The starting design was a 63-residue minibinder that laid its second strand along loops of a thioredoxin domain-containing protein from Saprospirales, with its first helix packed alongside.

Target sequence: MRQFSILFAFLLMGTFACAQDDYKATKAGWLVDIDEAYKISQETGKPILANFTGSDWCGWCKRLDAAVFQKPDFKKWANENVVLLELDFPRRKQIPEEIRQQNYSLQQSFGVRGYPTIWVFNLNRNKESGNYEIEALGKTGYTPTVEQFTGGVEQMIAKGK

Starting binder sequence: MARRIVYPGDADDPDYDALRAVMDKYPGPYATQDDGYQYFESDDEDSDAFFEEMRELVERLNA

In silico complex, binder last:
Amino acid sequence: MRQFSILFAFLLMGTFACAQDDYKATKAGWLVDIDEAYKISQETGKPILANFTGSDWCGWCKRLDAAVFQKPDFKKWANENVVLLELDFPRRKQIPEEIRQQNYSLQQSFGVRGYPTIWVFNLNRNKESGNYEIEALGKTGYTPTVEQFTGGVEQMIAKGK
Amino acid sequence: MARRIVYPGDADDPDYDALRAVMDKYPGPYATQDDGYQYFESDDEDSDAFFEEMRELVERLNA
């Protein structure tokens, strides 16, 4: 199996999957691996919603989790509308090196300066290079309610069509 | 034209409830932070009411 990324090439081998399979997002239903998010996005036709977050230090990130991501209405909406990708930048714990490098490369690609930053995007693969190409649909950050957050994302998706 | 208001501190700041209350009135604006500052932003040009109310709050909190 070969997998390519816009900023890096990545080859997955079966023996390395055990260590990566133990790393999970801080919340159920969120992916941590861009290649897995890409696969599901292609299979379902849904855009990726990436949360650039600081899970163990960022106050607005923690408040967004409580106000929106943990709510049942959000979980139902998300299951029908997006592929959830957590891109964590922790300060008090380590994460697998390949995930850390993935997260910093995506941060550079999107020009992320603060947290939480939410990007909604489609991901395509360049057939000649095999690299990912990002089609950005919009960005946001902390918003106080599920309705405001999902309404904003729905607007990004509609505008992208 | 992205606009923003900058307020020192983080979301553990005792002023969170007041800041959130203004955020709750207006769809579109959003908050982010780095190590020393909070940012209240909107990409919409017709966000004047939000920015007026948030600026007045921030000035009151800093008084």
């Amino acid at each position: 199996m070969r997998q390519f990324s816009i900023l890096f090439a990545f080859l997955l081998m079966g023996t390395f999957a055990c260590a990566q399979d133990d790393y999970k997002a801080t919340k159920a239903g969120w992916l941590v691996d861009i290649d897995e998010a890409y696969k599901i996005s292609q299979e379902t036709g849904k855009p990726i919603l990436a949360n650039f977050t600081g899970s163990d230090w960022c106050g607005w990130c923690k408040r967004l989790d409580a106000a929106v991501f943990q709510k049942p209405d959000f979980k139902k909406w998300a299951n029908e509308n997006v592929v959830l990708l957590e891109l964590d930048f922790p300060r008090r714990k380590q994460i697998p090196e390949e995930i850390r490098q993935q997260n910093y490369s995506l941060q550079q690609s999107f020009g992320v300066r603060g947290y939480p930053t939410i990007w909604v995007f489609n991901l395509n693969r360049n057939k000649e290079s095999g690299n990912y190409e990002i089609e950005a649909l919009g960005k946001t950050g902390y918003t106080p309610t599920v309705e405001q957050f999902t309404g904003g994302v729905e607007q990004m998706i509609a505008k992208g069509k | 034209m992205a606009r923003r208001i900058v307020y020192p501190g983080d979301a553990d700041d005792p002023d969170y409830d007041a800041l959130r209350a203004v955020m709750d009135k207006y769809p579109g604006p959003y908050a982010t932070q780095d190590d020393g500052y909070q940012y209240f932003e909107s990409d919409d040009e017709d966000s004047d009411a939000f920015f007026e109310e948030m600026r007045e709050l921030v000035e009151r909190l800093n008084a």

The strand made backbone hydrogen bonds with target Y115 and Y142, and several binder side chains gathered around target W60. All structures were computed, and each mutation's effect was inferred from a model's assessment of the interface, not measured. Each round modified the parent, the best design up to that point. Residues below are the binder's unless assigned to the target.

Round 1 changed Y to R at position 30, where the second-strand tyrosine had rested on target T140 and G141. The model expected binding to fall sharply. The arginine lay near target K139, and the backbone bond between A31 and target Y142 disappeared. Repulsion between the positive charges may have disturbed the strand pairing.

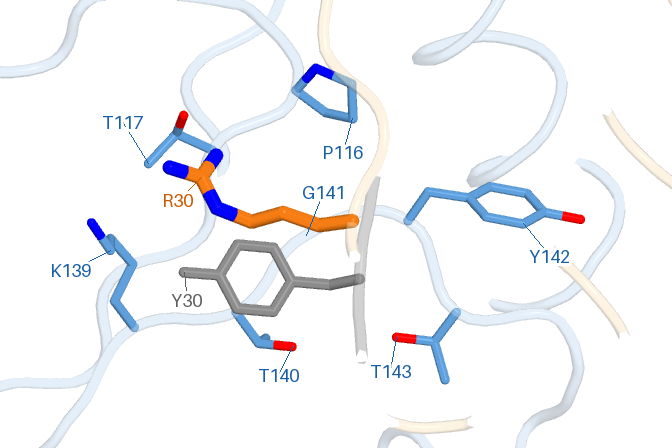
Y to R at position 30 near target K139, T140 and G141, with the old side chain gray, the new one orange and target residues blue. These views use one predicted model apiece and draw its polar contacts as dashes; some don't hold up in repeat predictions, and the text doesn't count them.

Round 2 combined A to L at position 11 with R to H at position 20. The loop alanine had touched target G59, W60 and R63, while the first-helix arginine had hydrogen-bonded to the backbone of target P144. The variant was predicted to bind far more loosely than the parent. It could not be placed reliably, and the two effects could not be separated.

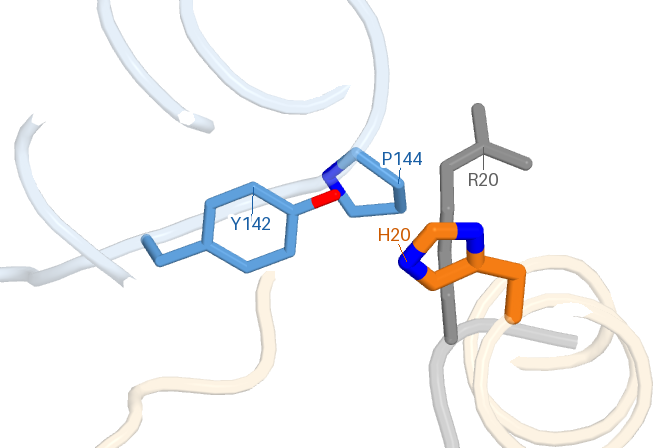
R to H at position 20, overlaid on the parent's pose beside target Y142 and P144.

Round 3 changed A to S at position 31, a strand residue tucked against target W60 and Y142. With serine introduced, the design became a much weaker binder in the model. No dependable pose emerged; a hydroxyl was plausibly costly to bury between two aromatic rings.

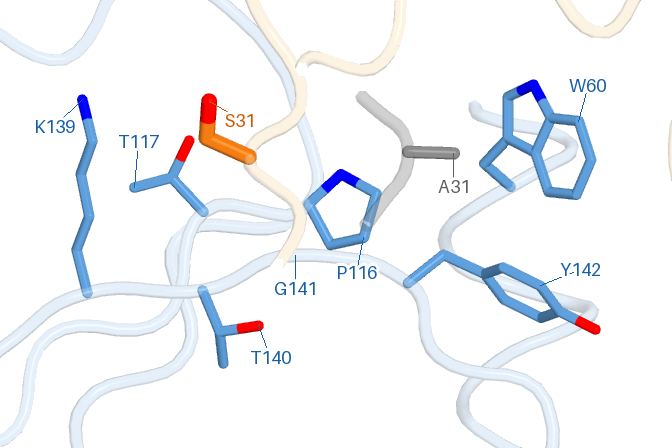
A to S at position 31, overlaid on the parent's pose near target W60 and Y142.

Round 4 paired Y to L at position 16 with Q to E at position 33. The first-helix tyrosine had contacted target W60 and R63 and hydrogen-bonded to target Y142; the strand glutamine had bonded to the backbone of target G59 and W60. Given both mutations, the model expected greatly diminished binding. L16 retained only target W60, and E33 lost its hydrogen bond to that residue. Either loss could have contributed.

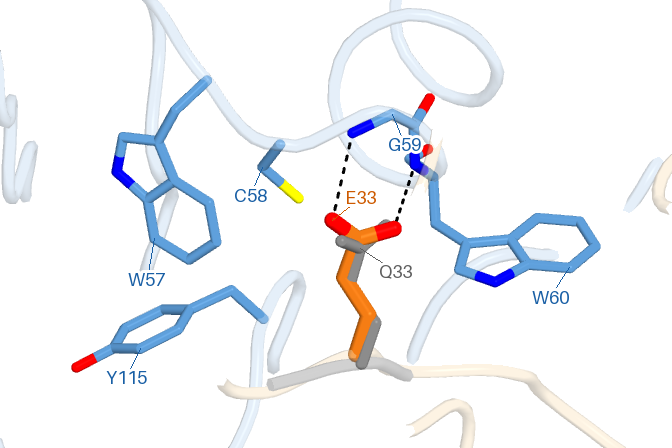
Q to E at position 33 beside target C58, G59, W60 and Y115.

Round 5 joined Y to L at position 16 with A to L at position 31, replacing two residues that had touched target W60 and Y142. Predicted affinity dropped far below the parent's. The binder's placement was uncertain. Leucine may have overfilled the alanine's space, although that mutation was not isolated.

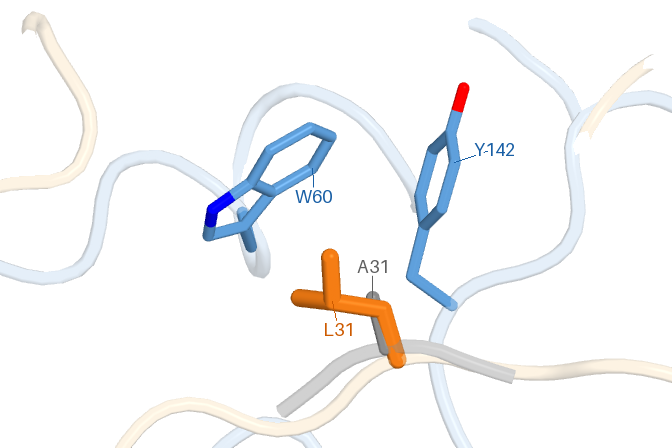
A to L at position 31 with target W60 and Y142.

Round 6 tested Y to L at position 16 alone, removing the hydroxyl that had bonded to target Y142. In short, binding was predicted to be worse. Leucine still reached target W60 and R63, but that bond was gone, as was the one from A11 to target R63. The milder decline suggested that the accompanying mutations in rounds 4 and 5 had added costs of their own.

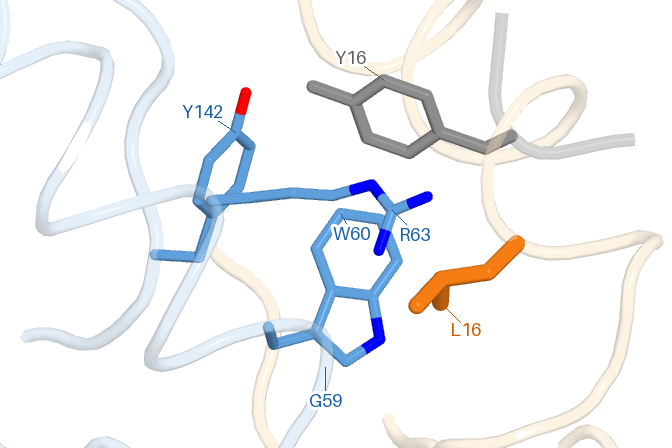
Y to L at position 16 among target G59, W60, R63 and Y142.

Round 7 changed D to P at position 13, a loop site with no persistent target contact. The model expected binding to rise, and the variant became the parent. Proline made no steady contact either, so contacts did not explain the gain. Its ring may have stiffened the loop in a useful shape.

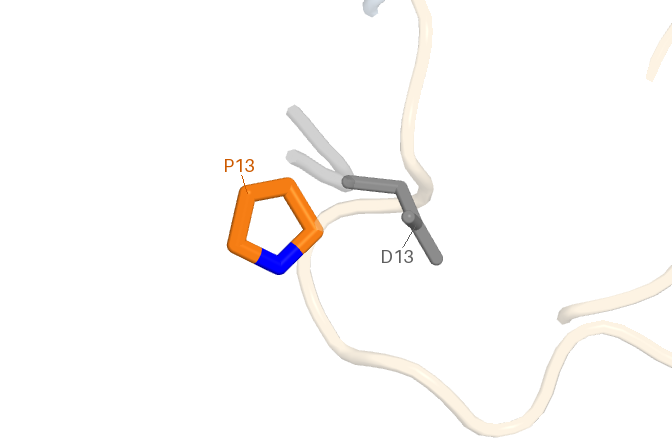
D to P at position 13, with no target residue near enough to draw.

Round 8 changed Y to T at position 16, whose ring lay against target W60 and R63 in this parent. The modelled result was a far looser binder. Threonine had no lasting target contact and the binder shifted, separating M23 from target P144. Together with the leucine result, this suggested that the site needed the reach and surface of a large ring.

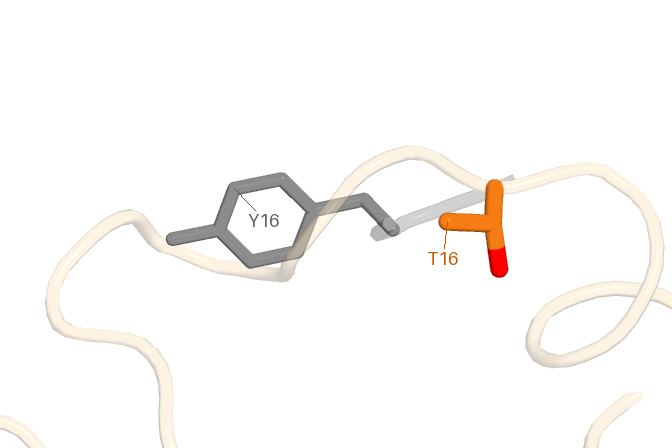
Y to T at position 16, with the parent overlaid on the variant's pose.

Round 9 changed D to W at position 34, where the strand aspartate had only grazed target R113 and G114. Once tryptophan was introduced, predicted binding became much weaker. The ring contacted target R113, G114 and Y115, but D35 lost its salt bridge to target R91 and M23 left target P144. Accommodating so bulky a group may have strained other contacts.

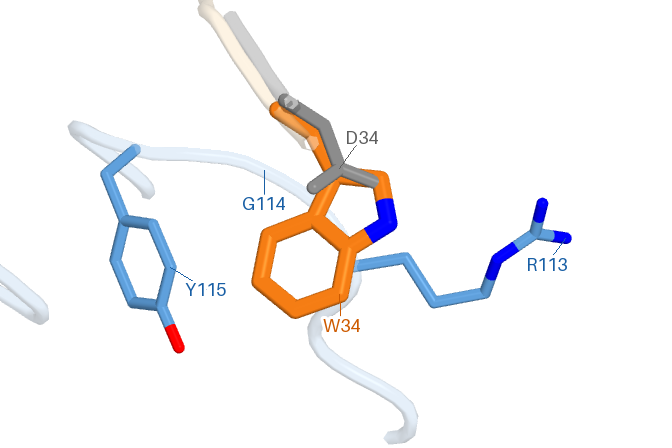
D to W at position 34 beside target R113, G114 and Y115.

Round 10 changed R to E at position 20, where arginine had leaned on target P144. Given this charge reversal, the model expected severely diminished binding. It found no reliable pose. Glutamate may have been too short to cover the proline, or unfavorable near the binder's own acidic D24.

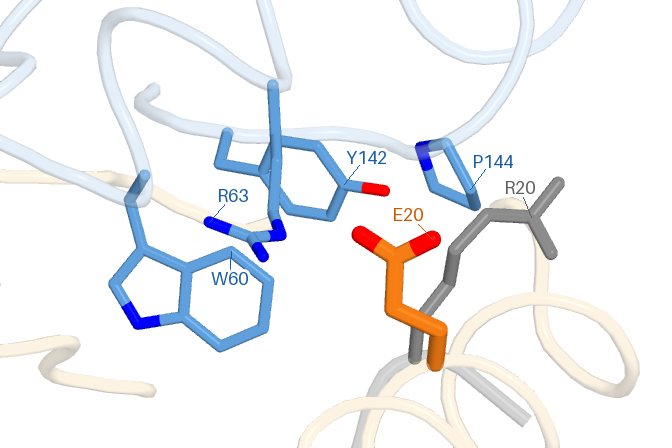
R to E at position 20, overlaid on the parent's pose near target Y142 and P144.

Round 11 changed D to L at position 24, another first-helix residue against target P144. Predicted affinity improved over the parent, and the mutation was kept. Leucine held that contact and made a backbone hydrogen bond to target Q148, although the salt bridge from D35 to target R91 was lost. A nonpolar side chain probably suited the proline ring better than a carboxylate.

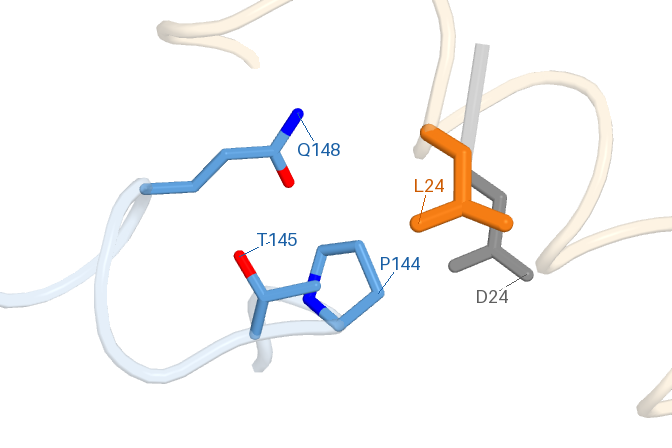
D to L at position 24 near target P144, T145 and Q148.

Round 12 changed D to N at position 43, a loop residue in marginal contact with target K139. The prediction was worse binding, and the parent stood. Asparagine bonded to the backbone of target K139, while L24 lost its bond to target Q148 and T32 left target G114. These losses, or the removal of a negative charge near the lysine, may have outweighed the new bond.

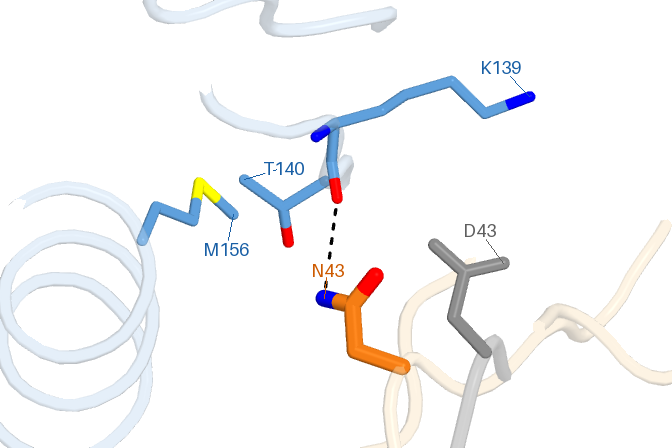
D to N at position 43 with target K139, T140 and M156.

Round 13 changed D to F at position 34, where aspartate now rested against target R113. The model expected binding to rise, and the mutation was carried forward. Phenylalanine lay against the same arginine with no contacts lost elsewhere. Its ring may have fitted more easily than tryptophan's, although the two were tested in different parents.

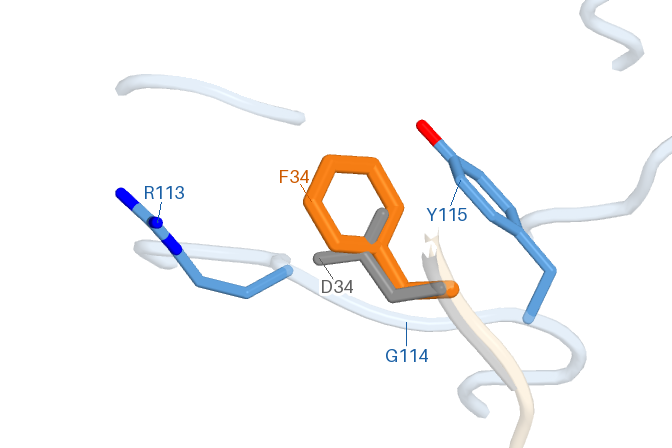
D to F at position 34 beside target R113, G114 and Y115.

Round 14 changed P to T at position 27, a loop residue touching target Q148. The variant was predicted to be far looser than the parent. No trustworthy placement was obtained. Proline may have been shaping the connection between the first helix and the second strand.

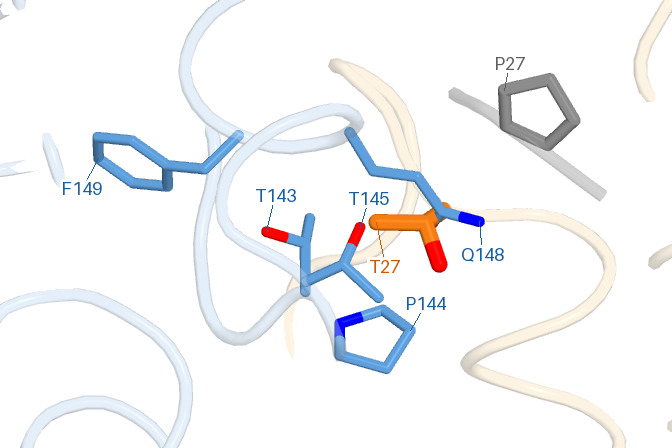
P to T at position 27, overlaid on the parent's pose near target P144 and Q148.

Round 15 combined A to F at position 11 with D to N at position 43. Alanine had contacted target G59, W60 and R63, and aspartate had brushed target K139. With both introduced, the design became a tighter binder in the model and replaced the parent. F11 lay against target W57 and formed a backbone bond with target G59, while N43 bonded to the backbone of target K139. The new aromatic contact was a plausible contributor given round 12, but neither mutation was tested alone in this parent.

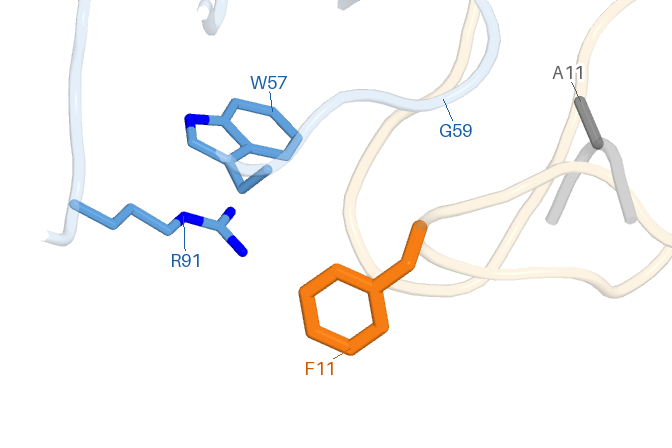
A to F at position 11 near target W57, G59 and R91, with the parent overlaid on the variant's pose.

Round 16 changed Y to S at position 26, a loop residue whose backbone bonded to target Q148. Given serine, the model expected greatly diminished binding. The bond survived, leaving the result unexplained by target contacts. The ring may have supported the binder's own fold.

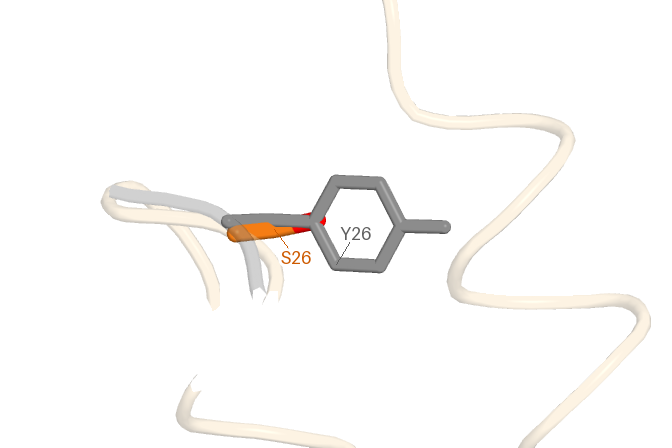
Y to S at position 26, with no target residue near enough to draw.

Round 17 changed D to T at position 12, where the loop aspartate had formed a salt bridge with target R63. Computed affinity fell far below the parent's. Threonine made no stable contact, and Y16 lost both its packing and its hydrogen bond with target Y142. The charge pair probably helped to position this whole region.

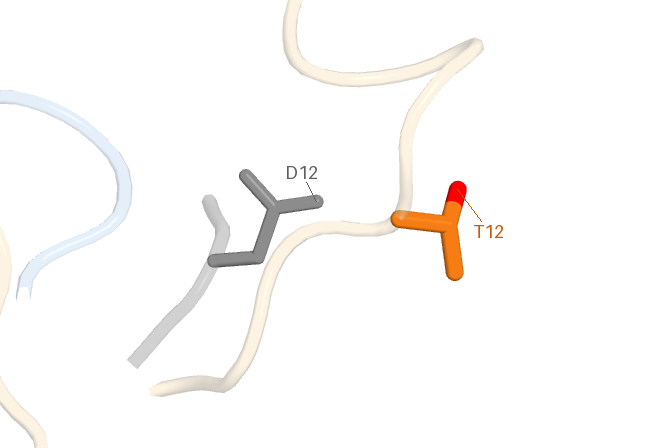
D to T at position 12, with the parent overlaid on the variant's pose.

Round 18 repeated Y to R at position 30 in the current parent, where tyrosine still covered target T140 and G141. In brief, predicted binding was much worse. Arginine kept both contacts, but N43 lost its bond to target K139 and M23 left target P144. As in round 1, a positive side chain seemed a poor substitute for the ring.

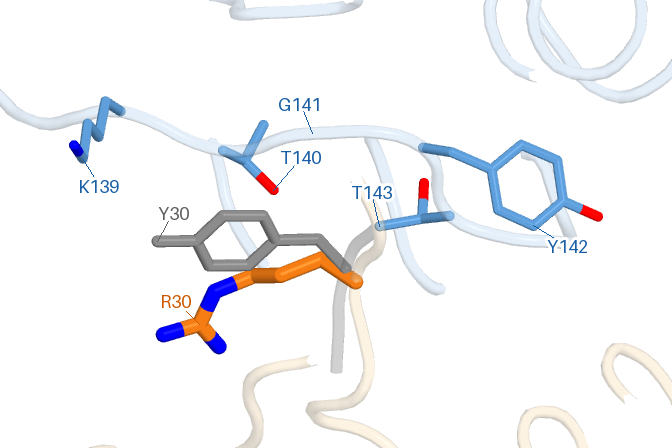
Y to R at position 30 beside target K139, T140 and G141.

The best design came from round 15 and was predicted to bind far better than the start. It carried A to F at position 11, D to P at position 13, D to L at position 24, D to F at position 34 and D to N at position 43.

Final binder sequence: MARRIVYPGDFDPPDYDALRAVMLKYPGPYATQFDGYQYFESNDEDSDAFFEEMRELVERLNA

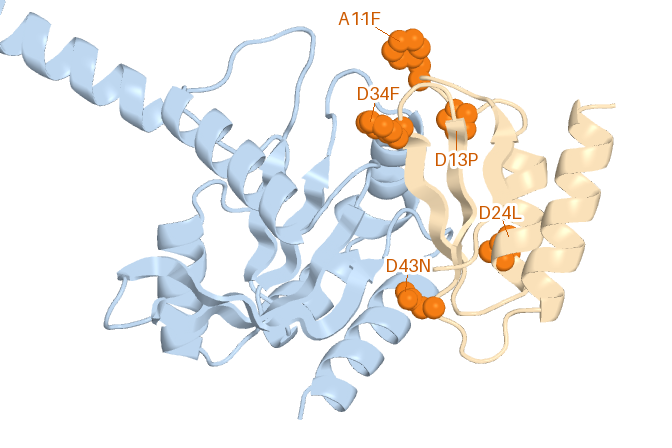
The final complex, with the target pale blue, the binder pale orange and the mutated side chains as orange spheres.

Overall, the predictions favored a strand paired with target Y115 and Y142, carrying tyrosine at position 30, a small alanine at 31 and glutamine at 33. Around target W60 and R63, they favored tyrosine at 16, an acid at 12 and proline at 13, which touched both target residues in the final complex. Arginine at 20 and leucine at 24 suited target P144, and phenylalanine at 34 suited target R113. Phenylalanine at 11 and asparagine at 43 were supported only as a pair. The predictions argued against a positive charge at 30, a polar or bulky group at 31, smaller side chains at 16, an acid at 20 and tryptophan at 34. They also favored preserving Y26 and P27, which may have held the binder in shape.